# Fitting a nanobody to a DUF411 domain-containing protein

How can a binder cover oily side chains without stranding the charges beside them? That is the problem at this site on a bacterial DUF411 domain-containing protein, where leucine, methionine and proline lie among acidic and basic residues. Burying nonpolar surface is generally favorable, but polar groups taken out of water need new partners.

Target sequence: MHVYKTETCGCCSLWVEHMEAAGFEVTVENLSNADLMALKERHGIPLELTSCHTALAGGYVFEGHIPAQSVKSFLEDSPEVAGLAVPGMPLGSPGMEHPRPQPYDVIAFDGKGNRTVFAHIDPR

Starting nanobody: EVQLVESGGGLVQPGGSLRLSCAASGSTSGFIAMAWYRQAPGKGRELVAGIVVGDMTRYADSVKGRFTISRDNAKNTLYLQMNSLRPEDTAVYYCAFFNRGSSTGSIPDYWGQGTLVTVSS

This is the structural model for those sequences.
């Protein structure tokens, strides 16, 4: 798994630690804000699904603070979509641990604008 | 519910500048992204600029280097600084917000009523 983030993104680094703890081999590349946004555009990540970091694995895009279990389940299924996203930085998502966490969805998306809820996460 | 009110549009000569503002009111917690769209006569709405988490920004290729999106969280206001304006920038400009609660939607949850920008010699 190769992760793109900005150098100063603390929650991105905590997410990398979460993925490593789950057994992923992770490489990291730091980009400027502009280069990171250009990367997201090249991979077809819509504005409304954007998060602070982007990971590539198995020919898929993983955008944001996705639980490692969701990534594992997705890769096992090998669906014909572009990848998964957790838009923004929901409190309680991996790398965003908080005393008042909030529910969030893991979204499967393709390059044609189709989207589905892959998993609903309630960290409360 | 959220209400969005755009301002700052008007008539300007080519090469001129305008600054658009979008004031948001109501319950604004949970926004994922904020954006400016525009609609030229006879065309669909197109994304002009967007700002997301971490203040990362995107721009349509046609406006890169000329337009700057920014926001003021304390005032709940989104801005678009438009420089080096061209006749093809003539359009109604819309402020639009995406809320976390619309997790599968590709369309903004809230739209303003629009502000007209006319670039004419």
């Amino acid at each position: 798994m190769h992760v793109y983030k900005t150098e100063t993104c603390g929650c991105c680094s905590l997410w990398v630690e979460h993925m490593e703890a789950a057994g992923f081999e992770v490489t990291v590349e730091n980009l400027s804000n502009a280069d990171l946004m250009a990367l997201k555009e090249r991979h077809g990540i819509p504005l409304e699904l954007t998060s602070c970091h982007t990971a590539l694995a198995g020919g898929y895009v993983f955008e944001g603070h996705i639980p490692a279990q969701s990534v594992k389940s997705f890769l096992e299924d090998s669906p014909e979509v572009a990848g998964l996203a957790v838009p923004g930085m929901p409190l309680g998502s991996p790398g965003m641990e908080h005393p008042r966490p909030q529910p969030y969805d893991v979204i499967a998306f393709d390059g044609k604008g189709n989207r589905t809820v892959f998993a609903h996460i309630d960290p409360r | 519910e959220v209400q969005l009110v755009e301002s700052g549009g008007g008539l300007v000569q080519p090469g001129g500048s305008l600054r658009l503002s979008c004031a948001a009111s109501g319950s604004t917690s949970g926004f994922i992204a904020m954006a400016w769209y525009r609609q030229a006569p006879g065309k669909g709405r197109e994304l002009v600029a967007g700002i997301v988490v971490g203040d990362m920004t995107r721009y349509a290729d046609s406006v890169k280097g000329r337009f700057t999106i920014s926001r003021d969280n304390a005032k709940n206001t989104l801005y678009l600084q438009m420089n080096s304006l061209r006749p093809e920038d003539t359009a109604v400009y819309y402020c639009a917000f995406f809320n976390r609660g619309s997790s599968t939607g590709s369309i903004p949850d809230y739209w303003g009523q629009g502000t007209l920008v006319t670039v004419s010699s």

All structures here, and all verdicts on whether binding rises, falls or holds, are computed rather than measured. Each mutant is made from and compared with the current lead, initially the starting nanobody. Residues are numbered sequentially along each chain, not by an antibody scheme.

## The binding loops across the site

Does the V53I, F98Y, R100K, T104A mutant bind more tightly or more loosely than the current lead?

Prediction: Far more loosely. In the lead, binder Val53 rests against target Ser51, Gly88 and Met89. Binder Phe98 and Thr104 meet target Glu48 and Thr116 respectively, and binder Arg100 hydrogen-bonds to target Gln102. The swaps are chemically mild, yet the mutant cannot be placed reliably, and no single swap can be blamed.

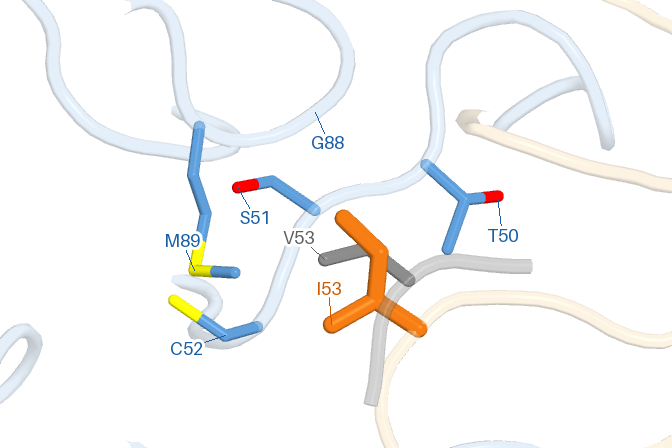
V53I near target Ser51, Gly88 and Met89, with the old side chain gray, the new one orange and target residues blue. Here and below, any dashes link polar atoms that lie close in one sampled model; only those that persist from model to model count as bonds in the text.

What happens to binding with I32L, G50D and Y59R?

Prediction: It decreases sharply. Binder Ile32 lies against target Glu48 and Pro87, while binder Gly50 and Tyr59 graze target Leu47 and Glu41 respectively. An aspartate beside that leucine may be costly to bury, but the new contacts are uncertain.

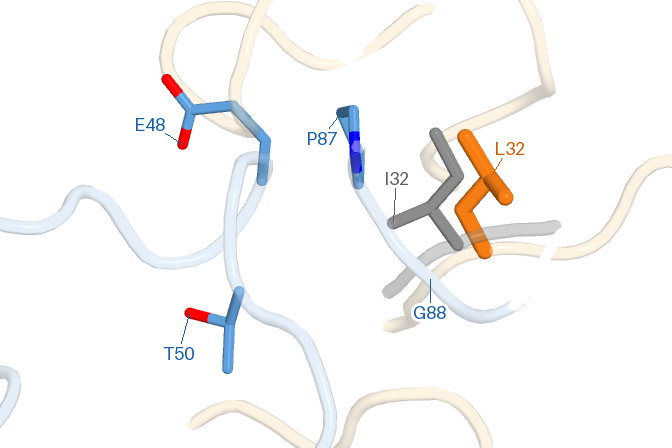
I32L overlaid on the earlier pose, near target Glu48 and Pro87.

What is the likely effect of A33G, G50Y, Y59F and G105P?

Prediction: Likely a large loss in binding. Glycine removes the methyl group that binder Ala33 sets against target Leu47. Proline restricts the backbone where binder Gly105 hydrogen-bonds to target Arg115. Either could matter, as could added bulk at binder position 50, but no dependable structure emerges.

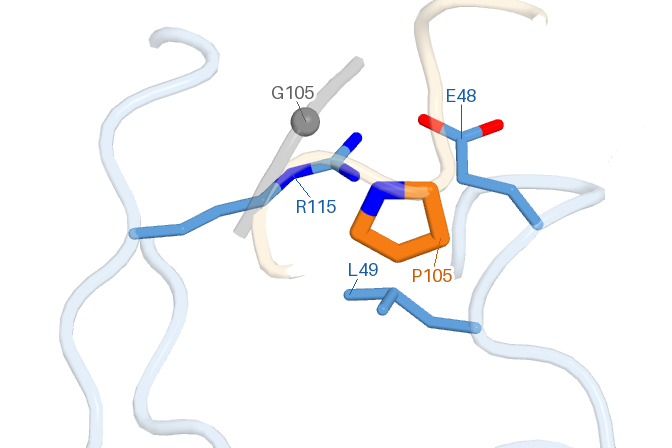
G105P overlaid on the earlier pose, near target Leu49 and Arg115.

Does the R58K, S103M, G105E mutant bind less well than the current lead?

Prediction: Yes, much less well. Each replaced residue makes a hydrogen bond: binder Arg58 to the target's Ile45 backbone, binder Ser103 to target Asp105, and binder Gly105 to target Arg115. Disturbing these may explain why the mutant has no clear docking position.

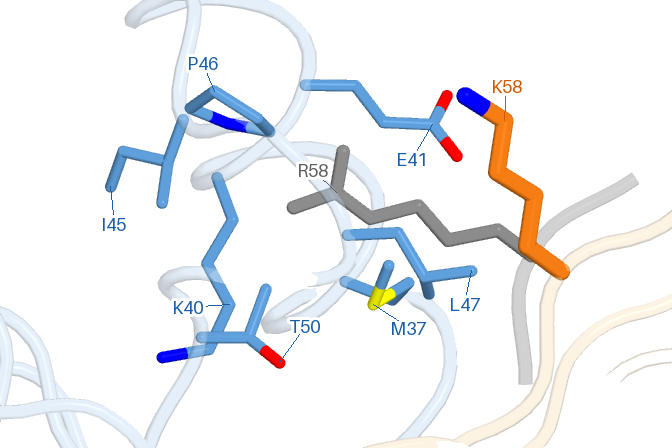
R58K among target Met37, Glu41, Ile45 and Leu47.

Do V53Q, T57V, Y59R and R100I tighten or loosen binding?

Prediction: They loosen it. Glutamine brings a polar amide to where binder Val53 meets target Met89, and isoleucine cannot reproduce the hydrogen bond from binder Arg100 to target Gln102. Both are only plausible costs, since the mutant's placement is unresolved.

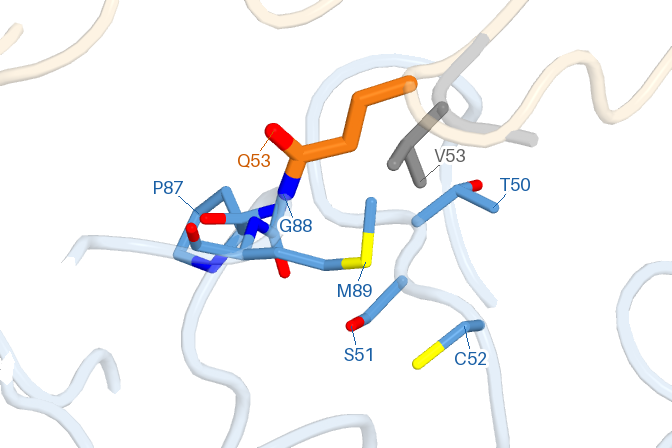
V53Q overlaid on the earlier pose, near target Ser51, Gly88 and Met89.

If I32R, A33Y, A35V and R100D go in, what happens to binding?

Prediction: It falls steeply. Binder Ile32 and Ala33 fit against the patch formed by target Leu47, Glu48 and Pro87. Larger residues may crowd it, while R100D reverses a charge near target Gln102. The modelled complex is too uncertain to separate these effects.

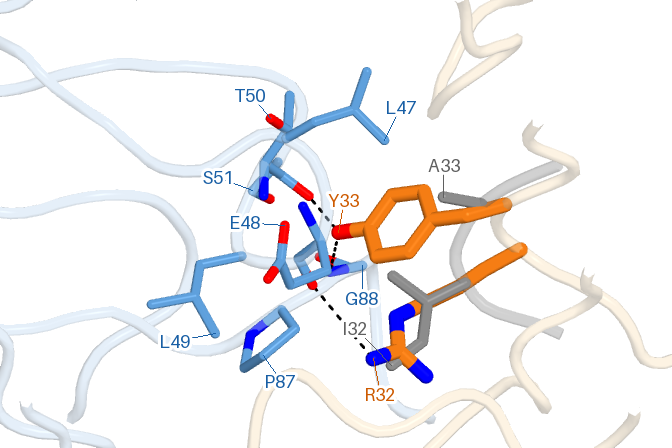
A33Y and I32R near target Leu47, Glu48 and Pro87.

## CDR2 and its neighbors

What is V53W likely to do alone?

Prediction: Likely cause a large loss in binding. Binder Val53 nestles against target Ser51, Gly88 and Met89, whereas the tryptophan mutant finds no convincing fit. With only this swap involved, a reasonable inference is that the space cannot take a bulky indole ring.

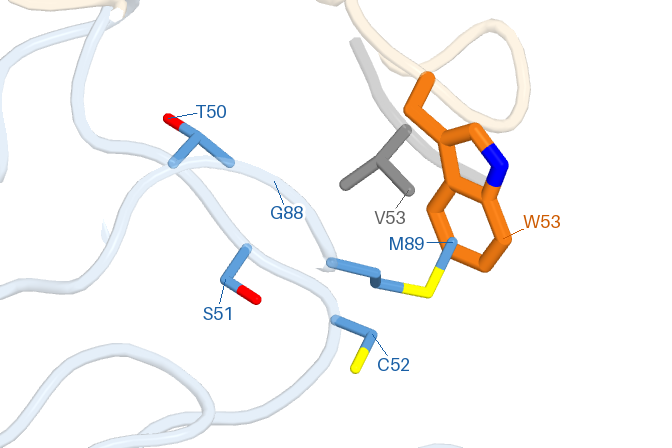
V53W beside target Ser51, Cys52, Gly88 and Met89.

Is binding weaker with A33L, M56R, S103R and S106G?

Prediction: Yes, far weaker. Binder Met56 lies along a target helix, touching its Asn33, Leu36, Met37 and Lys40. Arginine would bring positive charge toward that lysine and its oily neighbors, though the accompanying swaps and an unreliable structure leave the cause open.

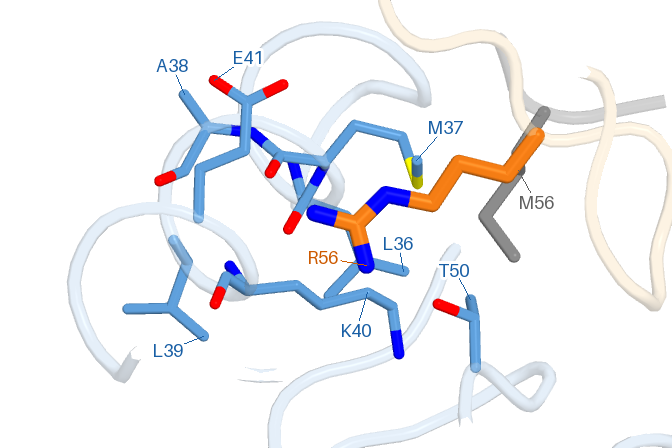
M56R overlaid on the earlier pose, near target Leu36, Met37 and Lys40.

Does the T57P, R58T, F98D, S106T mutant hold on more tightly or more loosely?

Prediction: Much more loosely. Threonine lacks the reach of binder Arg58, which spans target Met37, Glu41 and Leu47. Replacing binder Phe98 with aspartate puts an acid near target Glu48. Lost packing and repulsion are both possible, but the new geometry is unknown.

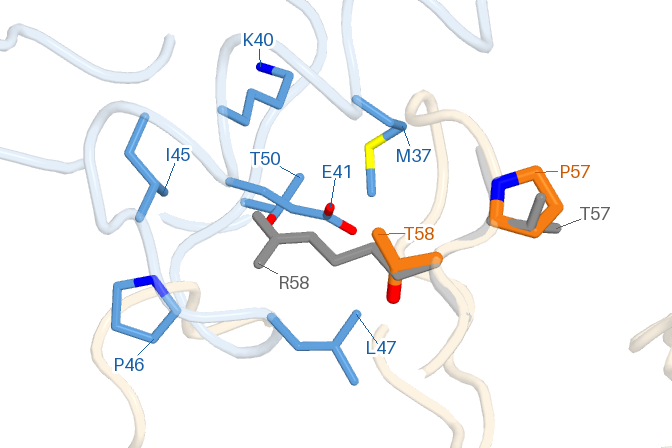
R58T and T57P overlaid on the earlier pose, near target Met37, Glu41 and Ile45.

What happens to binding with G54M?

Prediction: It increases. Binder Gly54 has no lasting target contact, whereas methionine reaches target Cys9, Cys52 and Met89. Its flexible, nonpolar side chain appears to suit this sulfur-rich patch, even though the hydrogen bond from binder Ser103 to target Asp105 is lost. G54M is carried forward into a new lead.

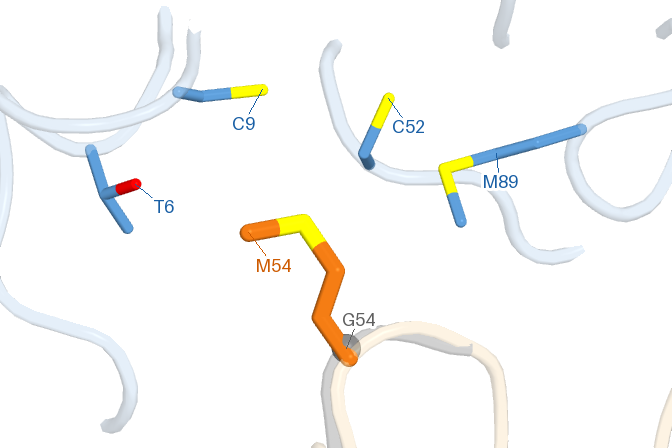
G54M beside target Cys9, Cys52 and Met89.

What is the likely effect of A33G, A35K and F98R?

Prediction: Likely a severe loss in binding. Binder Ala33 and, faintly, Ala35 touch target Leu47, while binder Phe98 leans on target Glu48. Positive charges might seem to complement that glutamate, but the mutant has no trustworthy placement. Nonpolar packing may matter more here.

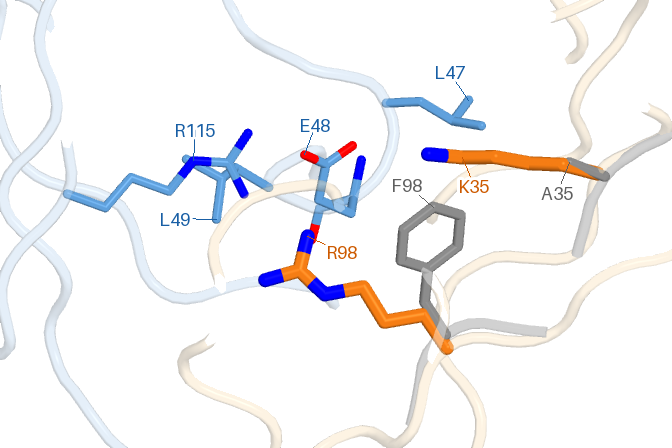
F98R and A35K overlaid on the earlier pose, near target Leu47 and Glu48.

Does R58L bind less well than the current lead?

Prediction: Yes, less well. In this lead, binder Arg58 forms a salt bridge with target Glu41 and a hydrogen bond to the target's Ile45 backbone. Leucine keeps the packing against target Met37 and Leu47 but makes neither polar link. Those links probably contribute, and a new contact between binder Phe98 and target Leu47 does not compensate.

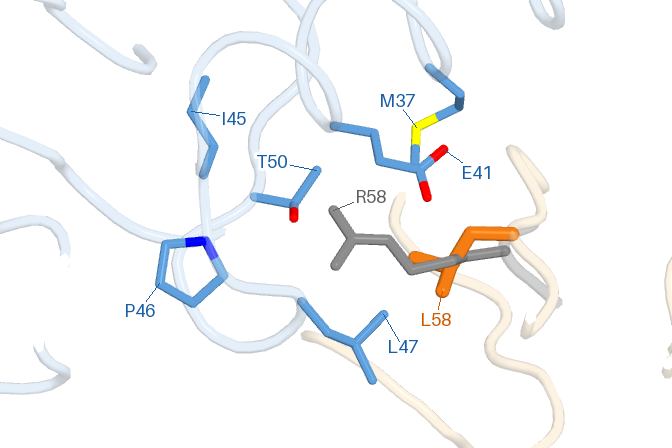
R58L among target Met37, Glu41, Ile45 and Leu47.

Is binding tighter or looser with I32V, V52A, S102T and I107L?

Prediction: Tighter. Binder Val32 keeps isoleucine's contacts with target Glu48 and Pro87. Binder Ala52 retains target Thr50 but gives up target Leu47, which binder Phe98 now touches. Binder positions 102 and 107 have no persistent contact before or after. The contacts do not clearly explain the gain, and all four swaps pass into the lead together.

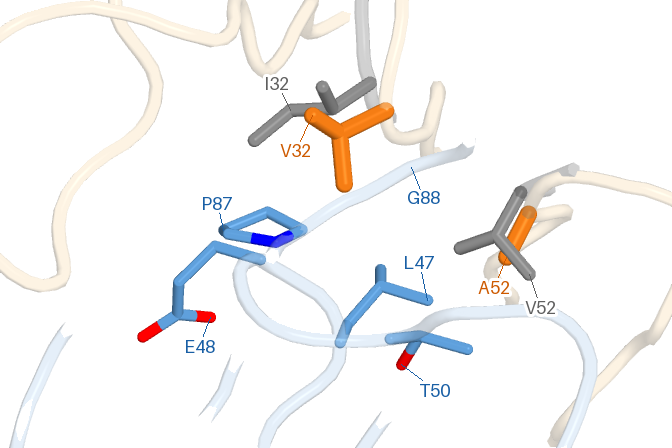
I32V and V52A near target Leu47, Glu48, Thr50 and Pro87.

## CDR3 and the adjoining surface

What does R100T do to binding?

Prediction: Binding stays about the same. Binder Arg100 rests on target Pro90 and hydrogen-bonds to target Gln102, while threonine only brushes these residues and target Pro87. The arginine's contacts therefore seem dispensable. The lead is unchanged.

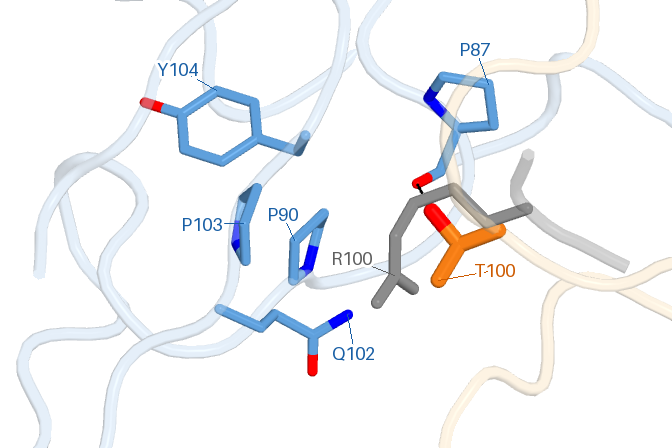
R100T near target Pro87, Pro90 and Gln102.

What is likely to follow from A35H, T57D, R58E and T102V?

Prediction: Likely a large drop in binding. Binder Arg58 pairs with target Glu41, so acids at binder positions 57 and 58 could turn attraction into repulsion. This remains an inference, because the swaps come together and yield no reliable complex.

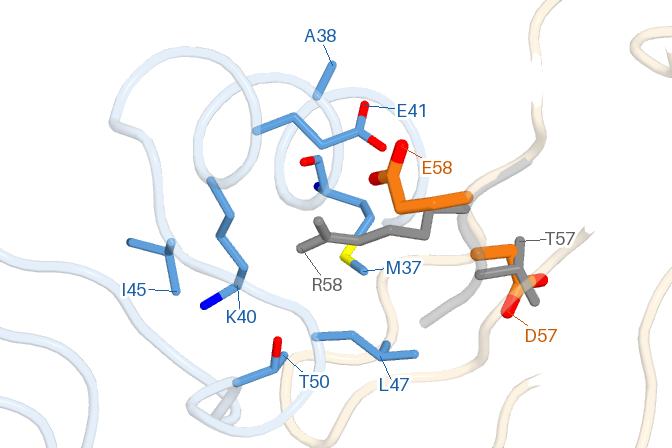
R58E and T57D overlaid on the earlier pose, near target Met37, Lys40 and Glu41.

Does the R100T, G101S, P108L mutant bind less well than the current lead?

Prediction: No, it binds far better. Binder Gly101 only skims target Asp105, but its replacement, Ser101, makes a backbone hydrogen bond to target Gln102. Binder Thr100 touches lightly, and binder Leu108, like the proline before it, has no regular partner. Elsewhere, binder Gly105 bonds backbone to backbone with target Asp105, binder Leu107 gains target Pro87, and binder Val53 gains target Thr50. Binder Arg58 loses its salt bridge, and binder Phe98 leaves target Leu47.

Since R100T alone changes little, the gain probably involves G101S, P108L or the combination, perhaps through a reshaped CDR3. All three swaps are carried forward.

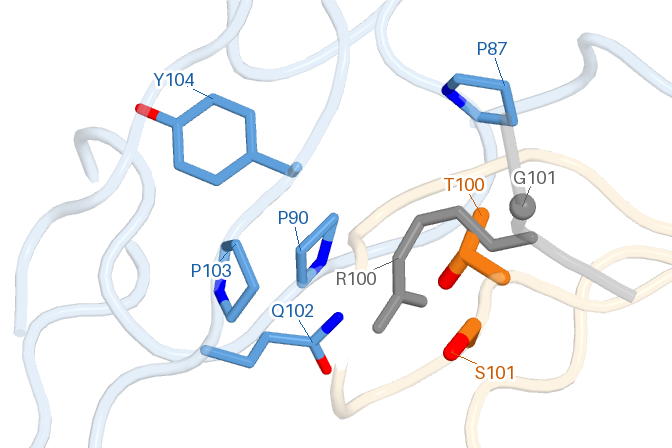
R100T and G101S near target Pro87, Pro90 and Gln102.

Do A33M, S103E, T104Q and G105L make binding tighter or looser?

Prediction: Far looser. Binder Met33 still meets target Leu47, but binder Glu103 and Gln104 lose their predecessors' light contacts. Binder Leu105 lacks glycine's backbone bond to target Asp105, and the hydrogen bonds from binder Arg58 and Ser101 also disappear. New packing elsewhere, including binder Leu107 on target Leu49, apparently cannot offset these losses.

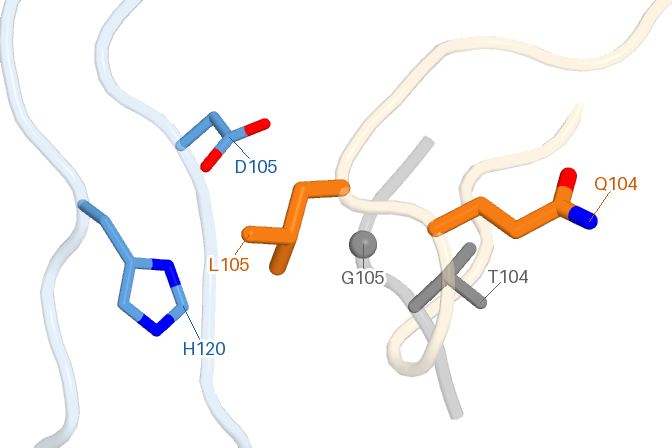
G105L and T104Q near target Asp105 and His120, with the old binder overlaid on the new pose.

What happens to binding with R58H, F98M and L107F?

Prediction: It decreases greatly. Binder His58 hydrogen-bonds to target Glu41 but loses arginine's hold on target Leu47 and the Ile45 backbone. Binder Met98 still touches target Glu48. Binder Phe107 keeps target Ile107 but trades target Glu48 and Pro87 for Arg115. Binder Ala52 and Val53 both leave target Thr50, suggesting a wider disturbance that cannot be assigned to one swap.

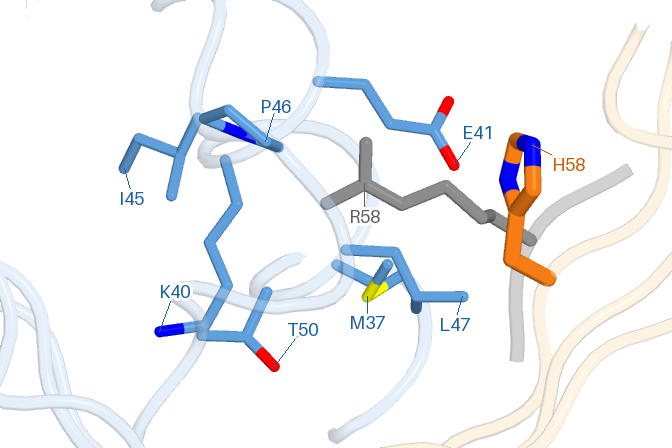
R58H among target Met37, Glu41, Ile45 and Leu47.

## The whole interface

The best design carries I32V, V52A, G54M, R100T, G101S, S102T, I107L and P108L. It is predicted to bind far better than the starting nanobody, and its interface is modelled with confidence.

Final sequence: EVQLVESGGGLVQPGGSLRLSCAASGSTSGFVAMAWYRQAPGKGRELVAGIAVMDMTRYADSVKGRFTISRDNAKNTLYLQMNSLRPEDTAVYYCAFFNTSTSTGSLLDYWGQGTLVTVSS

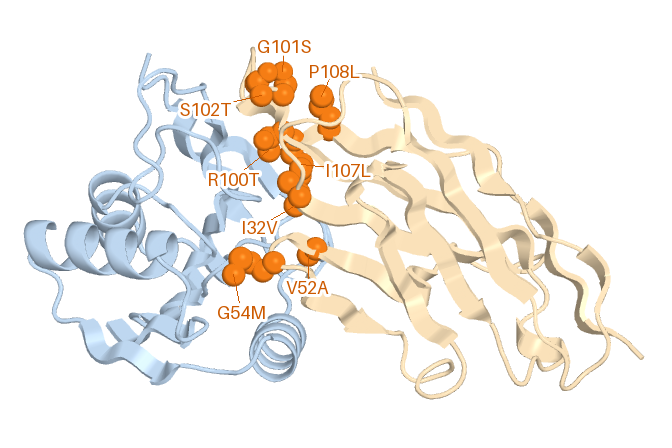
The final complex, with the target pale blue, the binder pale orange and side chains that differ from the start as orange spheres.

What does this target want from a binder? The predictions favor nonpolar side chains sized to their surroundings. In the binder's CDR2, compact Val53 fits target Thr50, Ser51 and Met89, flexible Met54 reaches target Cys9 and Cys52, and Met56 follows the helix around target Met37. Binder Arg58 combines packing with a hydrogen bond to the target's Ile45 backbone. Single swaps support the choices at positions 53, 54 and 58 most directly.

On evidence from combined swaps, the predictions also favor small binder Val32 and Ala33, with larger nonpolar Phe98 and Leu107, around target Leu47, Glu48 and Pro87. Small binder Ser101 and Gly105 supply backbone hydrogen bonds at target Gln102 and Asp105, while binder position 100 need not be arginine.

The predictions argue against tryptophan at binder position 53 and leucine at 58. More tentatively, they disfavor new charges beside target Leu47, acids facing target Glu41 or Glu48, and CDR3 swaps that cost the loop its backbone hydrogen bonds.